User: How does a small helical binder grip a site where greasy side chains, exposed backbone and charges of both signs lie close together? The target is a C1q domain-containing protein from Helicoidea.

Target sequence: MLLTAVISLGLLSLVHGQCALKTVAFTAALSHSQTVDNNQVVVYDNTITNHGLGYDNKTGIFTAPAEGFFLFHLHLLKTKNQEAWLELFHNDDLIVSAYAQNSTQFDAAGNSVILWVMAGDRVDIRAHRLSGLFGKPDELYTTFSGHYVGAKS

Starting minibinder: MSEETIMLAQNLARMYGGIMLRILKKAKKSGDYSKEAREKYGKELEEAQSEFARRLKELLEAAAQ

Modelled complex:
Amino acid sequence: MLLTAVISLGLLSLVHGQCALKTVAFTAALSHSQTVDNNQVVVYDNTITNHGLGYDNKTGIFTAPAEGFFLFHLHLLKTKNQEAWLELFHNDDLIVSAYAQNSTQFDAAGNSVILWVMAGDRVDIRAHRLSGLFGKPDELYTTFSGHYVGAKS
Amino acid sequence: MSEETIMLAQNLARMYGGIMLRILKKAKKSGDYSKEAREKYGKELEEAQSEFARRLKELLEAAAQ
């Protein structure tokens, strides 16, 4: 406890004086199909890339390791006989949506956004209402990704 | 420690520092100082600190291999 606090304070001092992010980038996908209910976070469990450790595949949440502009993408392939309505949230604010209507066929939707975020800010994908998302371990259809673009000048 | 390990530790510190700062701002903005509110925000802070400590330990153990 005390040792952890001392190490944390020492690391914060180093961050203030010497930090320069070279790469923060993640790509995650669904390894299996799943149904996601109203206001649930989509947990993309298959981590393809997680440079900088901002994405957590246990929670589905990206936590920004630095302040700056980030580009985010979401893509979905909906399961047959269901709709998919996904929303990208920055903290508690809805930013962009992707929607594929209920039909007997697979269908795809997606969106992208550039956001200015603060360190510790949360970005995640939530279902607006019951959504059927297709996934396979070796075919990456339903994905969430993002990367650092740059700082404000 | 390697430069990469240092950078990842700095990332974790900024992430969890930002999380904890946001909890404190939310508590202040709420104006609710009831026992229930203090316990709620206190638990959120403890959870953030515990998760930071856990992830930092994992990073340092991986780097020692």
């Amino acid at each position: 406890m005390l040792l952890t606090a001392v190490i944390s304070l020492g690391l914060l001092s180093l961050v203030h004086g010497q930090c320069a992010l070279k790469t923060v980038a993640f790509t995650a996908a669904l390894s299996h199909s799943q149904t996601v209910d109203n206001n649930q976070v989509v947990v993309y469990d298959n981590t393809i890339t997680n440079h900088g450790l901002g994405y957590d595949n246990k929670t589905g949440i990206f936590t920004a390791p630095a302040e700056g502009f980030f580009l985010f993408h979401l893509h979905l392939l909906k399961t047959k006989n269901q709709e998919a309505w996904l929303e990208l949230f920055h903290n508690d604010d809805l930013i962009v949506s992707a929607y594929a209507q209920n039909s007997t066929q697979f269908d795809a939707a997606g969106n992208s956004v550039i956001l200015w975020v603060m360190a510790g800010d949360r970005v995640d994908i939530r279902a607006h209402r019951l959504s059927g998302l297709f996934g396979k371990p070796d075919e990456l259809y339903t994905t969430f990704s993002g990367h650092y673009v740059g700082a404000k000048s | 420690m390697s430069e990469e390990t240092i950078m990842l530790a700095q990332n974790l510190a900024r992430m969890y520092g930002g999380i904890m700062l946001r909890i404190l701002k939310k508590a202040k903005k709420s104006g609710d100082y009831s026992k229930e509110a203090r316990e709620k925000y206190g638990k959120e802070l403890e959870e953030a600190q515990s998760e930071f400590a856990r992830r930092l330990k994992e990073l340092l153990e991986a780097a020692a291999q």

Expert: All structures and binding effects here are computed, not measured. In the starting design, our first reference, helix 1 lays Leu8, Asn11, Met15 and Ile19 across target loops bearing Gly52, Leu53, Thr63, Pro65 and Gly120. Binder Arg22 pairs with target Asp121, while Arg55 on helix 2 hydrogen-bonds to the backbone of target Leu53.

User: Does Gln10→Asn/Ile19→Lys improve or worsen binding?

Expert: It greatly worsens predicted binding, leaving no reliable pose. Binder Gln10 has no steady contact, whereas Ile19 rests against target Thr63 and Gly120. Burying a charge there may be costly, though neither replacement is tested alone.

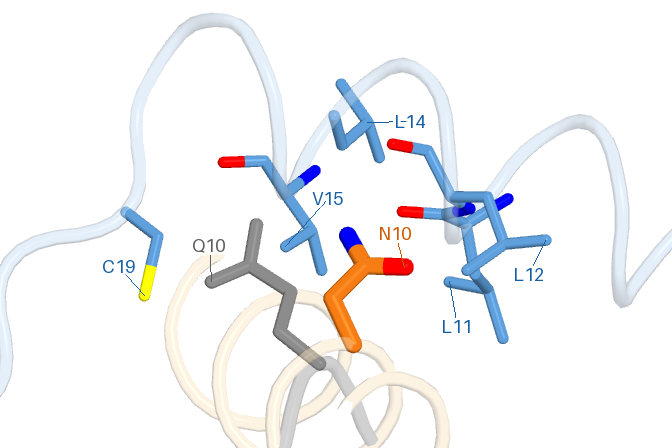
Gln10→Asn, overlaid on the earlier pose near target Leu11, Leu14 and Val15, with the old side chain gray, the new orange and target residues blue. The close-ups each come from a single predicted structure, whose polar contacts are dashed; the text follows the consensus of the predictions, so the two can differ.

User: Would swapping the reference for Met7→Leu/Ala13→Val improve our hit?

Expert: Yes, a predicted improvement, and it becomes the reference. On helix 1, Met7 only grazes target Ala20, while Leu7 lies against target Lys22. Val13 reaches target Leu9, where alanine has no steady contact. Binder Leu12 and Met15 also gain packing on target Leu53, although binder Arg14 loses its hydrogen bond to target Pro65. Better nonpolar contact plausibly outweighs that loss.

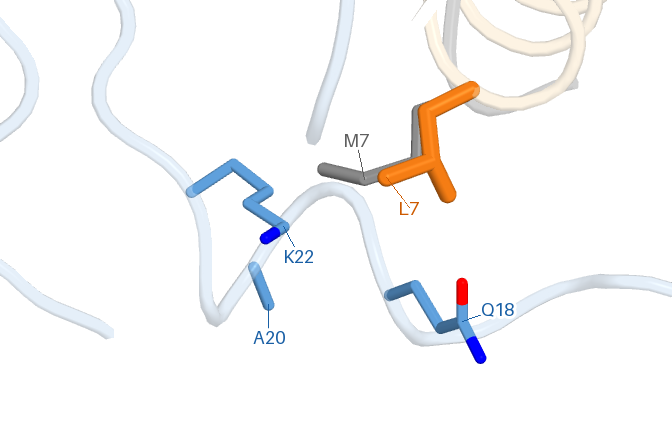
Met7→Leu beside target Gln18, Ala20 and Lys22.

User: Would the Leu12→Val/Gln49→Met variant bind better or worse than the reference?

Expert: About the same in the prediction, so the reference stays. The shorter Val12 only brushes target Leu53, and Met49 on helix 2 gives up glutamine's contacts with target Met1 and Leu2. Binder Arg14 regains its hydrogen bond, perhaps compensating.

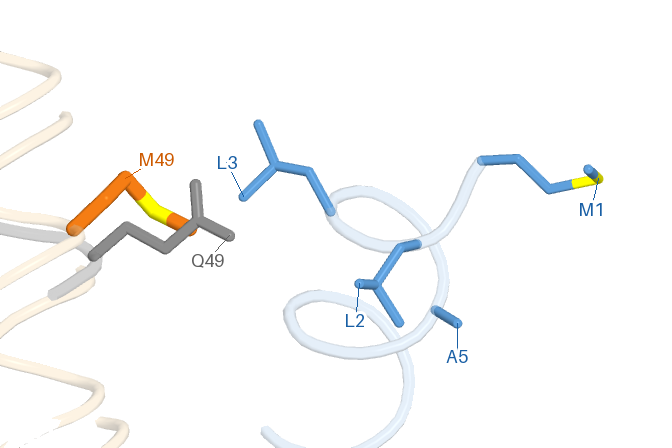
Gln49→Met with target Met1, Leu2 and Leu3.

User: Does Leu8→Tyr/Phe52→Val help or hurt binding?

Expert: It hurts badly in the model, and no convincing complex emerges. In the reference, Leu8 sits against target Gly52 and Leu53, and Phe52 on helix 2 meets target Leu9. Tyrosine may suit the loop poorly, or valine may leave a gap.

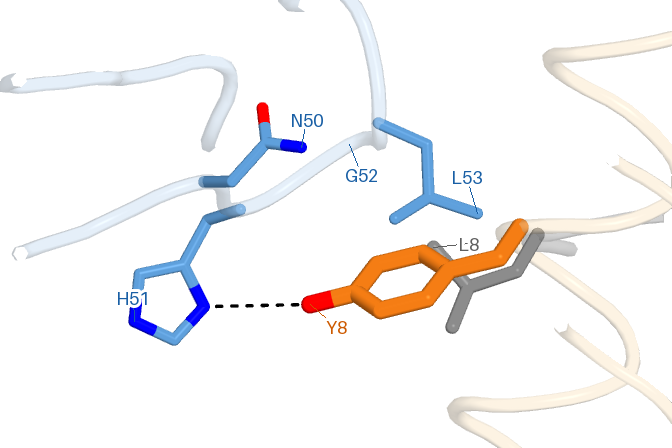
Leu8→Tyr near target His51, Gly52 and Leu53.

User: Would moving to Asn11→Thr/Arg14→His/Phe52→Met improve our hit?

Expert: No, a large predicted setback, with the binder's placement uncertain. Binder Asn11 normally hydrogen-bonds to the backbone of target Gly52 and touches target Pro65. Threonine may fall short of that bond, but altering the loosely engaged Arg14 or the Phe52 packing could also matter.

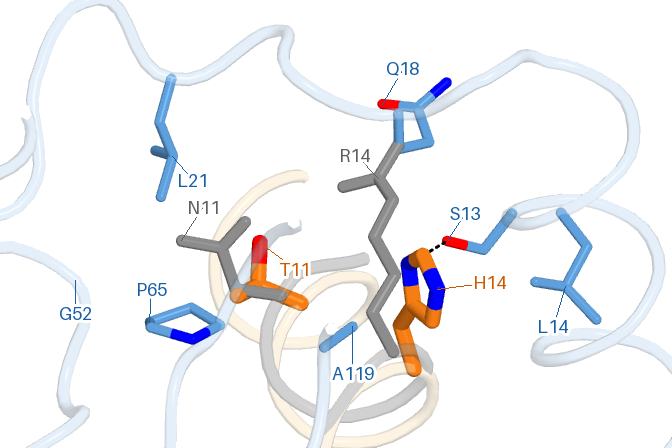
Asn11→Thr/Arg14→His around target Gln18, Gly52 and Pro65.

User: Would Leu8→Tyr/Met15→Leu bind better or worse?

Expert: Far worse, by prediction, with no dependable pose. Binder Met15 threads among target Leu53, Gly54, Thr63 and Pro65, a path branched leucine may not follow. Tyr8 appears again, however, so the blame cannot be assigned.

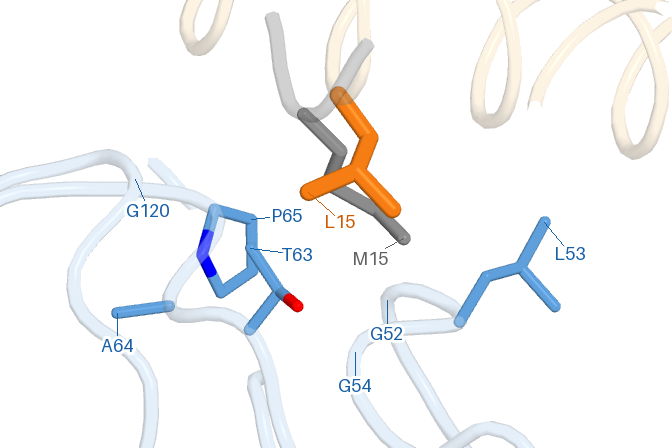
Met15→Leu among target Leu53, Gly54, Thr63 and Pro65.

User: Can you tell me whether Glu3→His/Arg22→Lys improves or worsens binding?

Expert: It worsens computed binding. Binder position 3 has no steady contact either way, and Lys22 keeps the salt bridge to target Asp121. The contacts do not explain this loss.

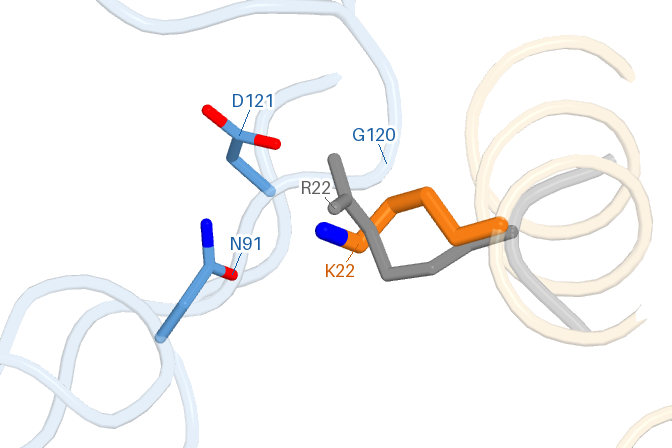
Arg22→Lys beside target Asn91, Gly120 and Asp121.

User: Would adopting Leu8→Trp/Arg55→Val be an improvement?

Expert: No, a modelled setback. Trp8 still lies against target Gly52 and Leu53, so a large ring can fit. Val55 cannot make arginine's hydrogen bond to the target backbone, and neighbouring Arg54 loses its salt bridge to target Asp56. Those polar losses may be responsible.

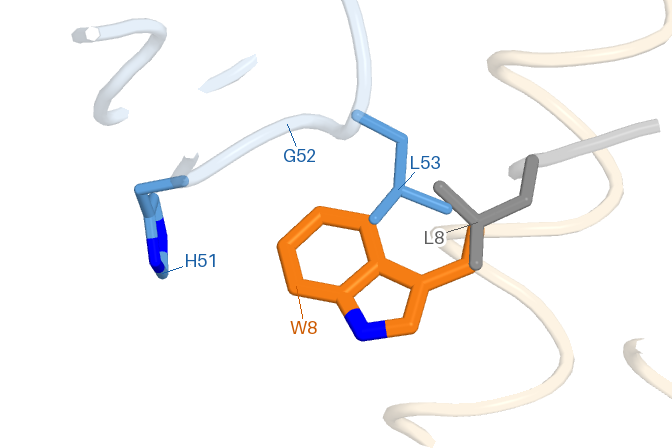
Leu8→Trp with target His51, Gly52 and Leu53.

User: Would Leu7→Gln/Arg54→Glu bind better or worse than the reference?

Expert: Neither; predicted binding is similar, and the reference stands. Gln7 trades packing on target Lys22 for a light touch on target Leu21, and binder Leu12 and Met15 lose some packing. Glu54 forfeits the bridge to target Asp56 but removes a positive charge near target Lys58. That relief, with binder Arg14's restored hydrogen bond, may balance the losses.

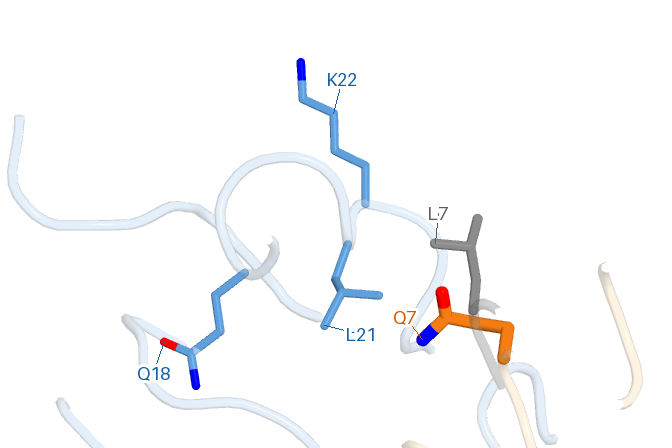
Leu7→Gln near target Gln18, Leu21 and Lys22.

User: Does Glu3→Gln/Arg22→Ser strengthen or weaken binding?

Expert: It sharply weakens expected binding, and the binder finds no trustworthy placement. Serine is too short, and lacks the charge, to reproduce Arg22's pairing with target Asp121. Since binder Glu3 has no steady partner, position 22 is the likelier cause.

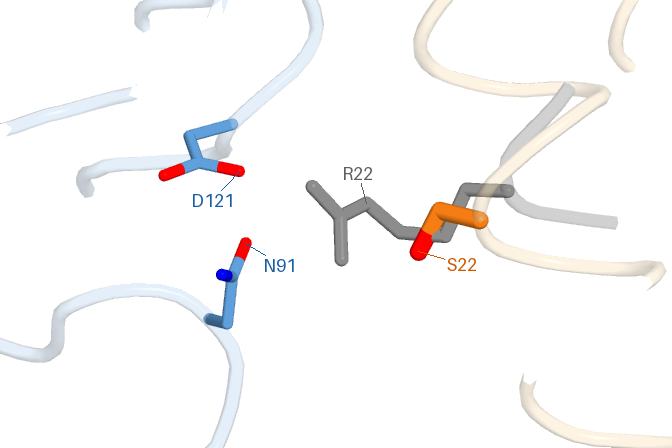
Arg22→Ser with target Asn91 and Asp121.

User: Would switching to Arg14→Tyr/Met15→Arg improve our hit?

Expert: No, a major computed setback, without a credible pose. Binder Arg14 only skims the target, while Met15 nestles between target Leu53 and Pro65. A charge probably suits that nonpolar spot poorly, though tyrosine may contribute.

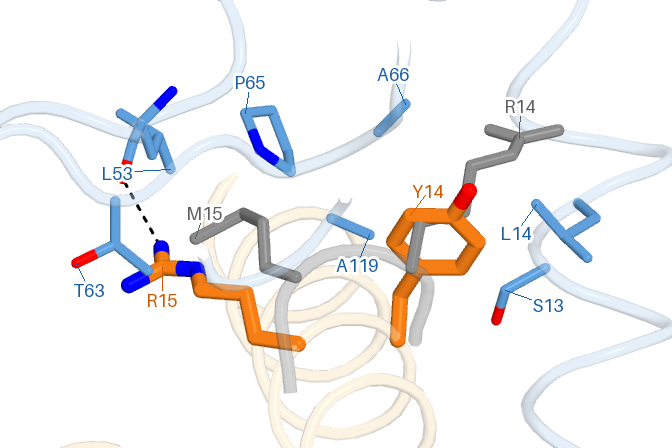
Arg14→Tyr/Met15→Arg around target Leu53, Thr63 and Pro65.

User: Would Met15→Glu/Arg22→Ser bind better or worse?

Expert: Much worse in the prediction, again with no settled pose. This variant puts a carboxylate where methionine packs and removes the partner of target Asp121. Either could be enough.

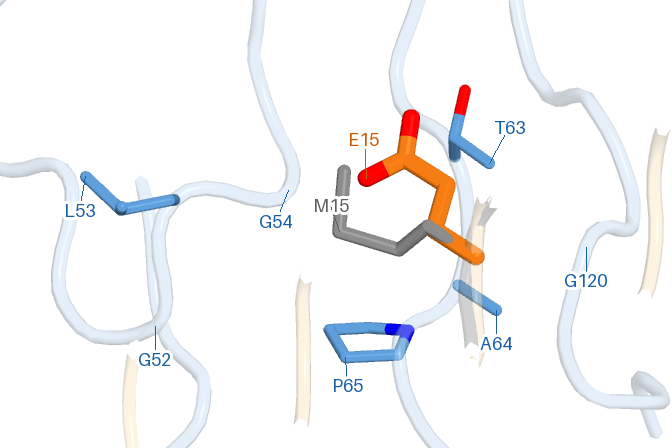
Met15→Glu, overlaid on the earlier pose among target Leu53, Thr63 and Pro65.

User: Does Gln10→Lys/Arg14→Asn/Glu51→Leu improve or worsen binding?

Expert: It greatly improves predicted binding and becomes the reference. Unlike glutamine, Lys10 settles against target Ser13 and His16. Asn14 exchanges arginine's glancing contacts for hydrogen bonds to target Ser13 and the Pro65 backbone. On helix 2, Leu51 removes a negative charge near target Asp56, while Arg54 and Arg55 gain packing on target Lys58 and Asp56, respectively. Reduced repulsion may help, but no replacement earns the credit alone.

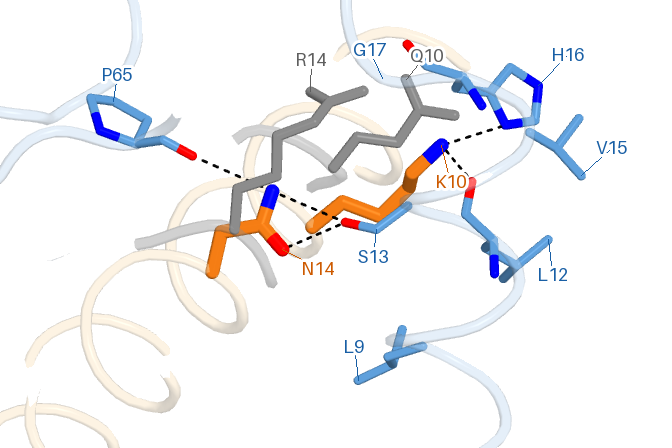
Gln10→Lys/Arg14→Asn near target Ser13, His16 and Pro65.

User: Would trading this reference for Asn14→Asp/Ile19→Glu improve our hit?

Expert: No, a large modelled setback. Asp14 loses asparagine's hydrogen bonds, while Glu19 still contacts target Thr63 and Gly120. Binder Arg22 loses its bridge to target Asp121, and binder Arg55 its bond to the target Tyr55 backbone. Added negative charge near Asp121 plausibly disturbs the interface.

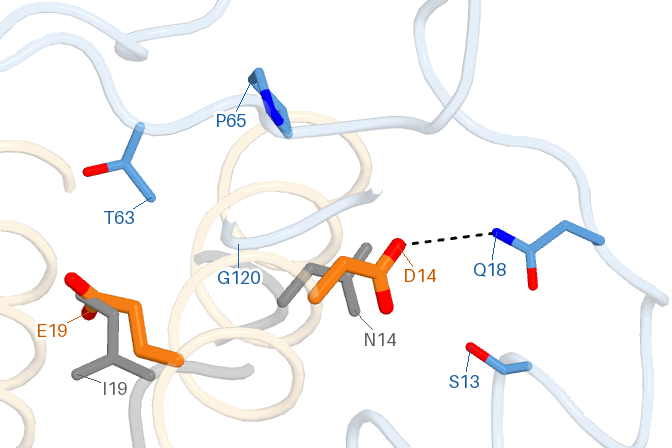
Asn14→Asp/Ile19→Glu with target Ser13, Thr63, Pro65 and Gly120.

User: Would Arg54→Lys/Glu58→Arg bind better or worse?

Expert: Far worse, according to the prediction. On the reference's helix 2, Arg54 pairs with target Asp56 and Glu58 with target Lys58. Both bridges vanish, as do binder Arg55's bond to target Tyr55 and binder Leu12's packing. Complementary charges seem important along this loop.

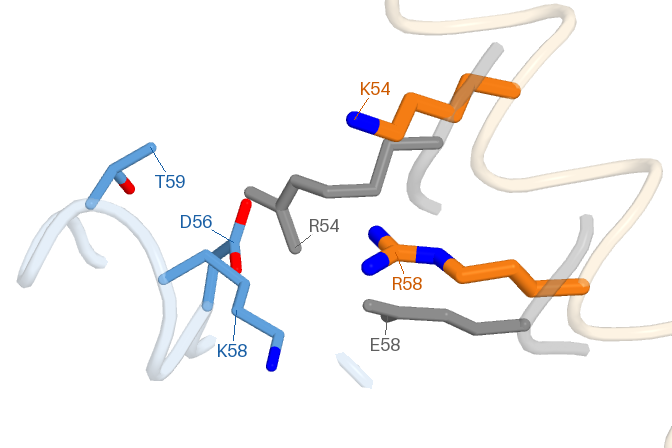
Arg54→Lys/Glu58→Arg beside target Asp56, Lys58 and Thr59.

User: Does Asn14→Val/Ile19→Val help or hurt binding?

Expert: It helps predicted binding, and both replacements are kept. Val14 gives up asparagine's hydrogen bonds and merely brushes target Pro65, Ala119 and Gly120. Val19 retains target Gly120 but loses Thr63. These contacts do not explain the gain, though they suggest those hydrogen bonds are dispensable.

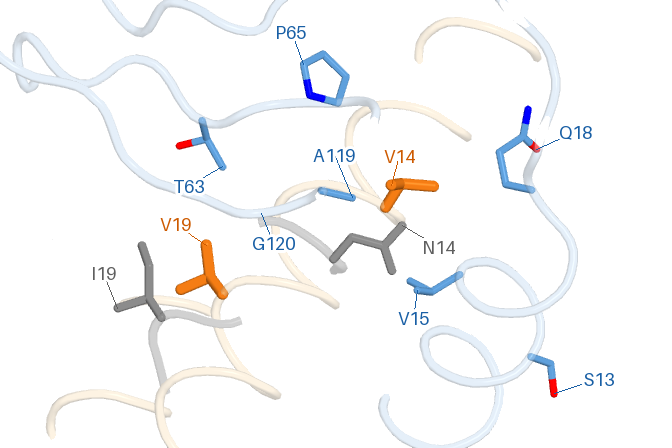
Asn14→Val/Ile19→Val around target Thr63, Pro65, Ala119 and Gly120.

User: Which design is best overall, and what does this target want?

Expert: The best carries Met7→Leu/Gln10→Lys/Ala13→Val/Arg14→Val/Ile19→Val/Glu51→Leu. It is predicted to bind far better than the start, with a confidently modelled interface.

Final sequence: MSEETILLAKNLVVMYGGVMLRILKKAKKSGDYSKEAREKYGKELEEAQSLFARRLKELLEAAAQ

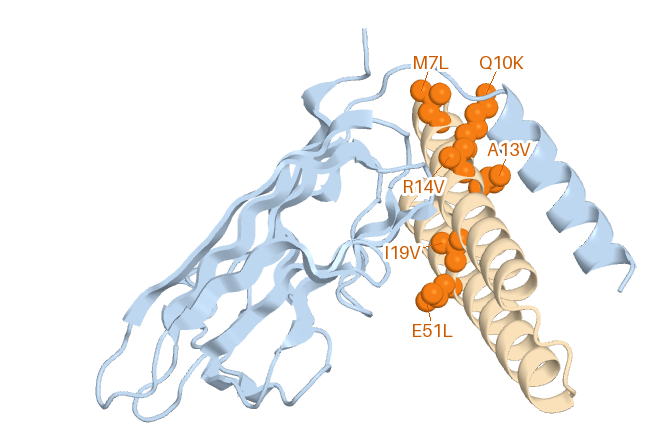
The whole final complex, with the target pale blue, the binder pale orange and side chains that differ from the start as orange spheres.

The predictions favor a largely nonpolar face on helix 1. Binder Leu8, Leu12 and Met15 gather around target Leu53, joined by Leu59 from helix 2, while binder Val13 and Leu21 meet leucines near the target's N terminus. Binder Asn11 supplies an amide for the backbone of target Gly52, and compact, uncharged side chains suit binder positions 14 and 19.

Around that face, they favor matched polar partners: binder Arg22 for target Asp121, Arg54 for target Asp56, Glu58 for target Lys58, and Arg55 for exposed target backbone, with a neutral residue at binder position 51. They argue against charge at binder positions 15 or 19, tyrosine at 8, shortening Arg22 and reversing the charge at 58. Because every variant combines replacements, each of these preferences remains an inference.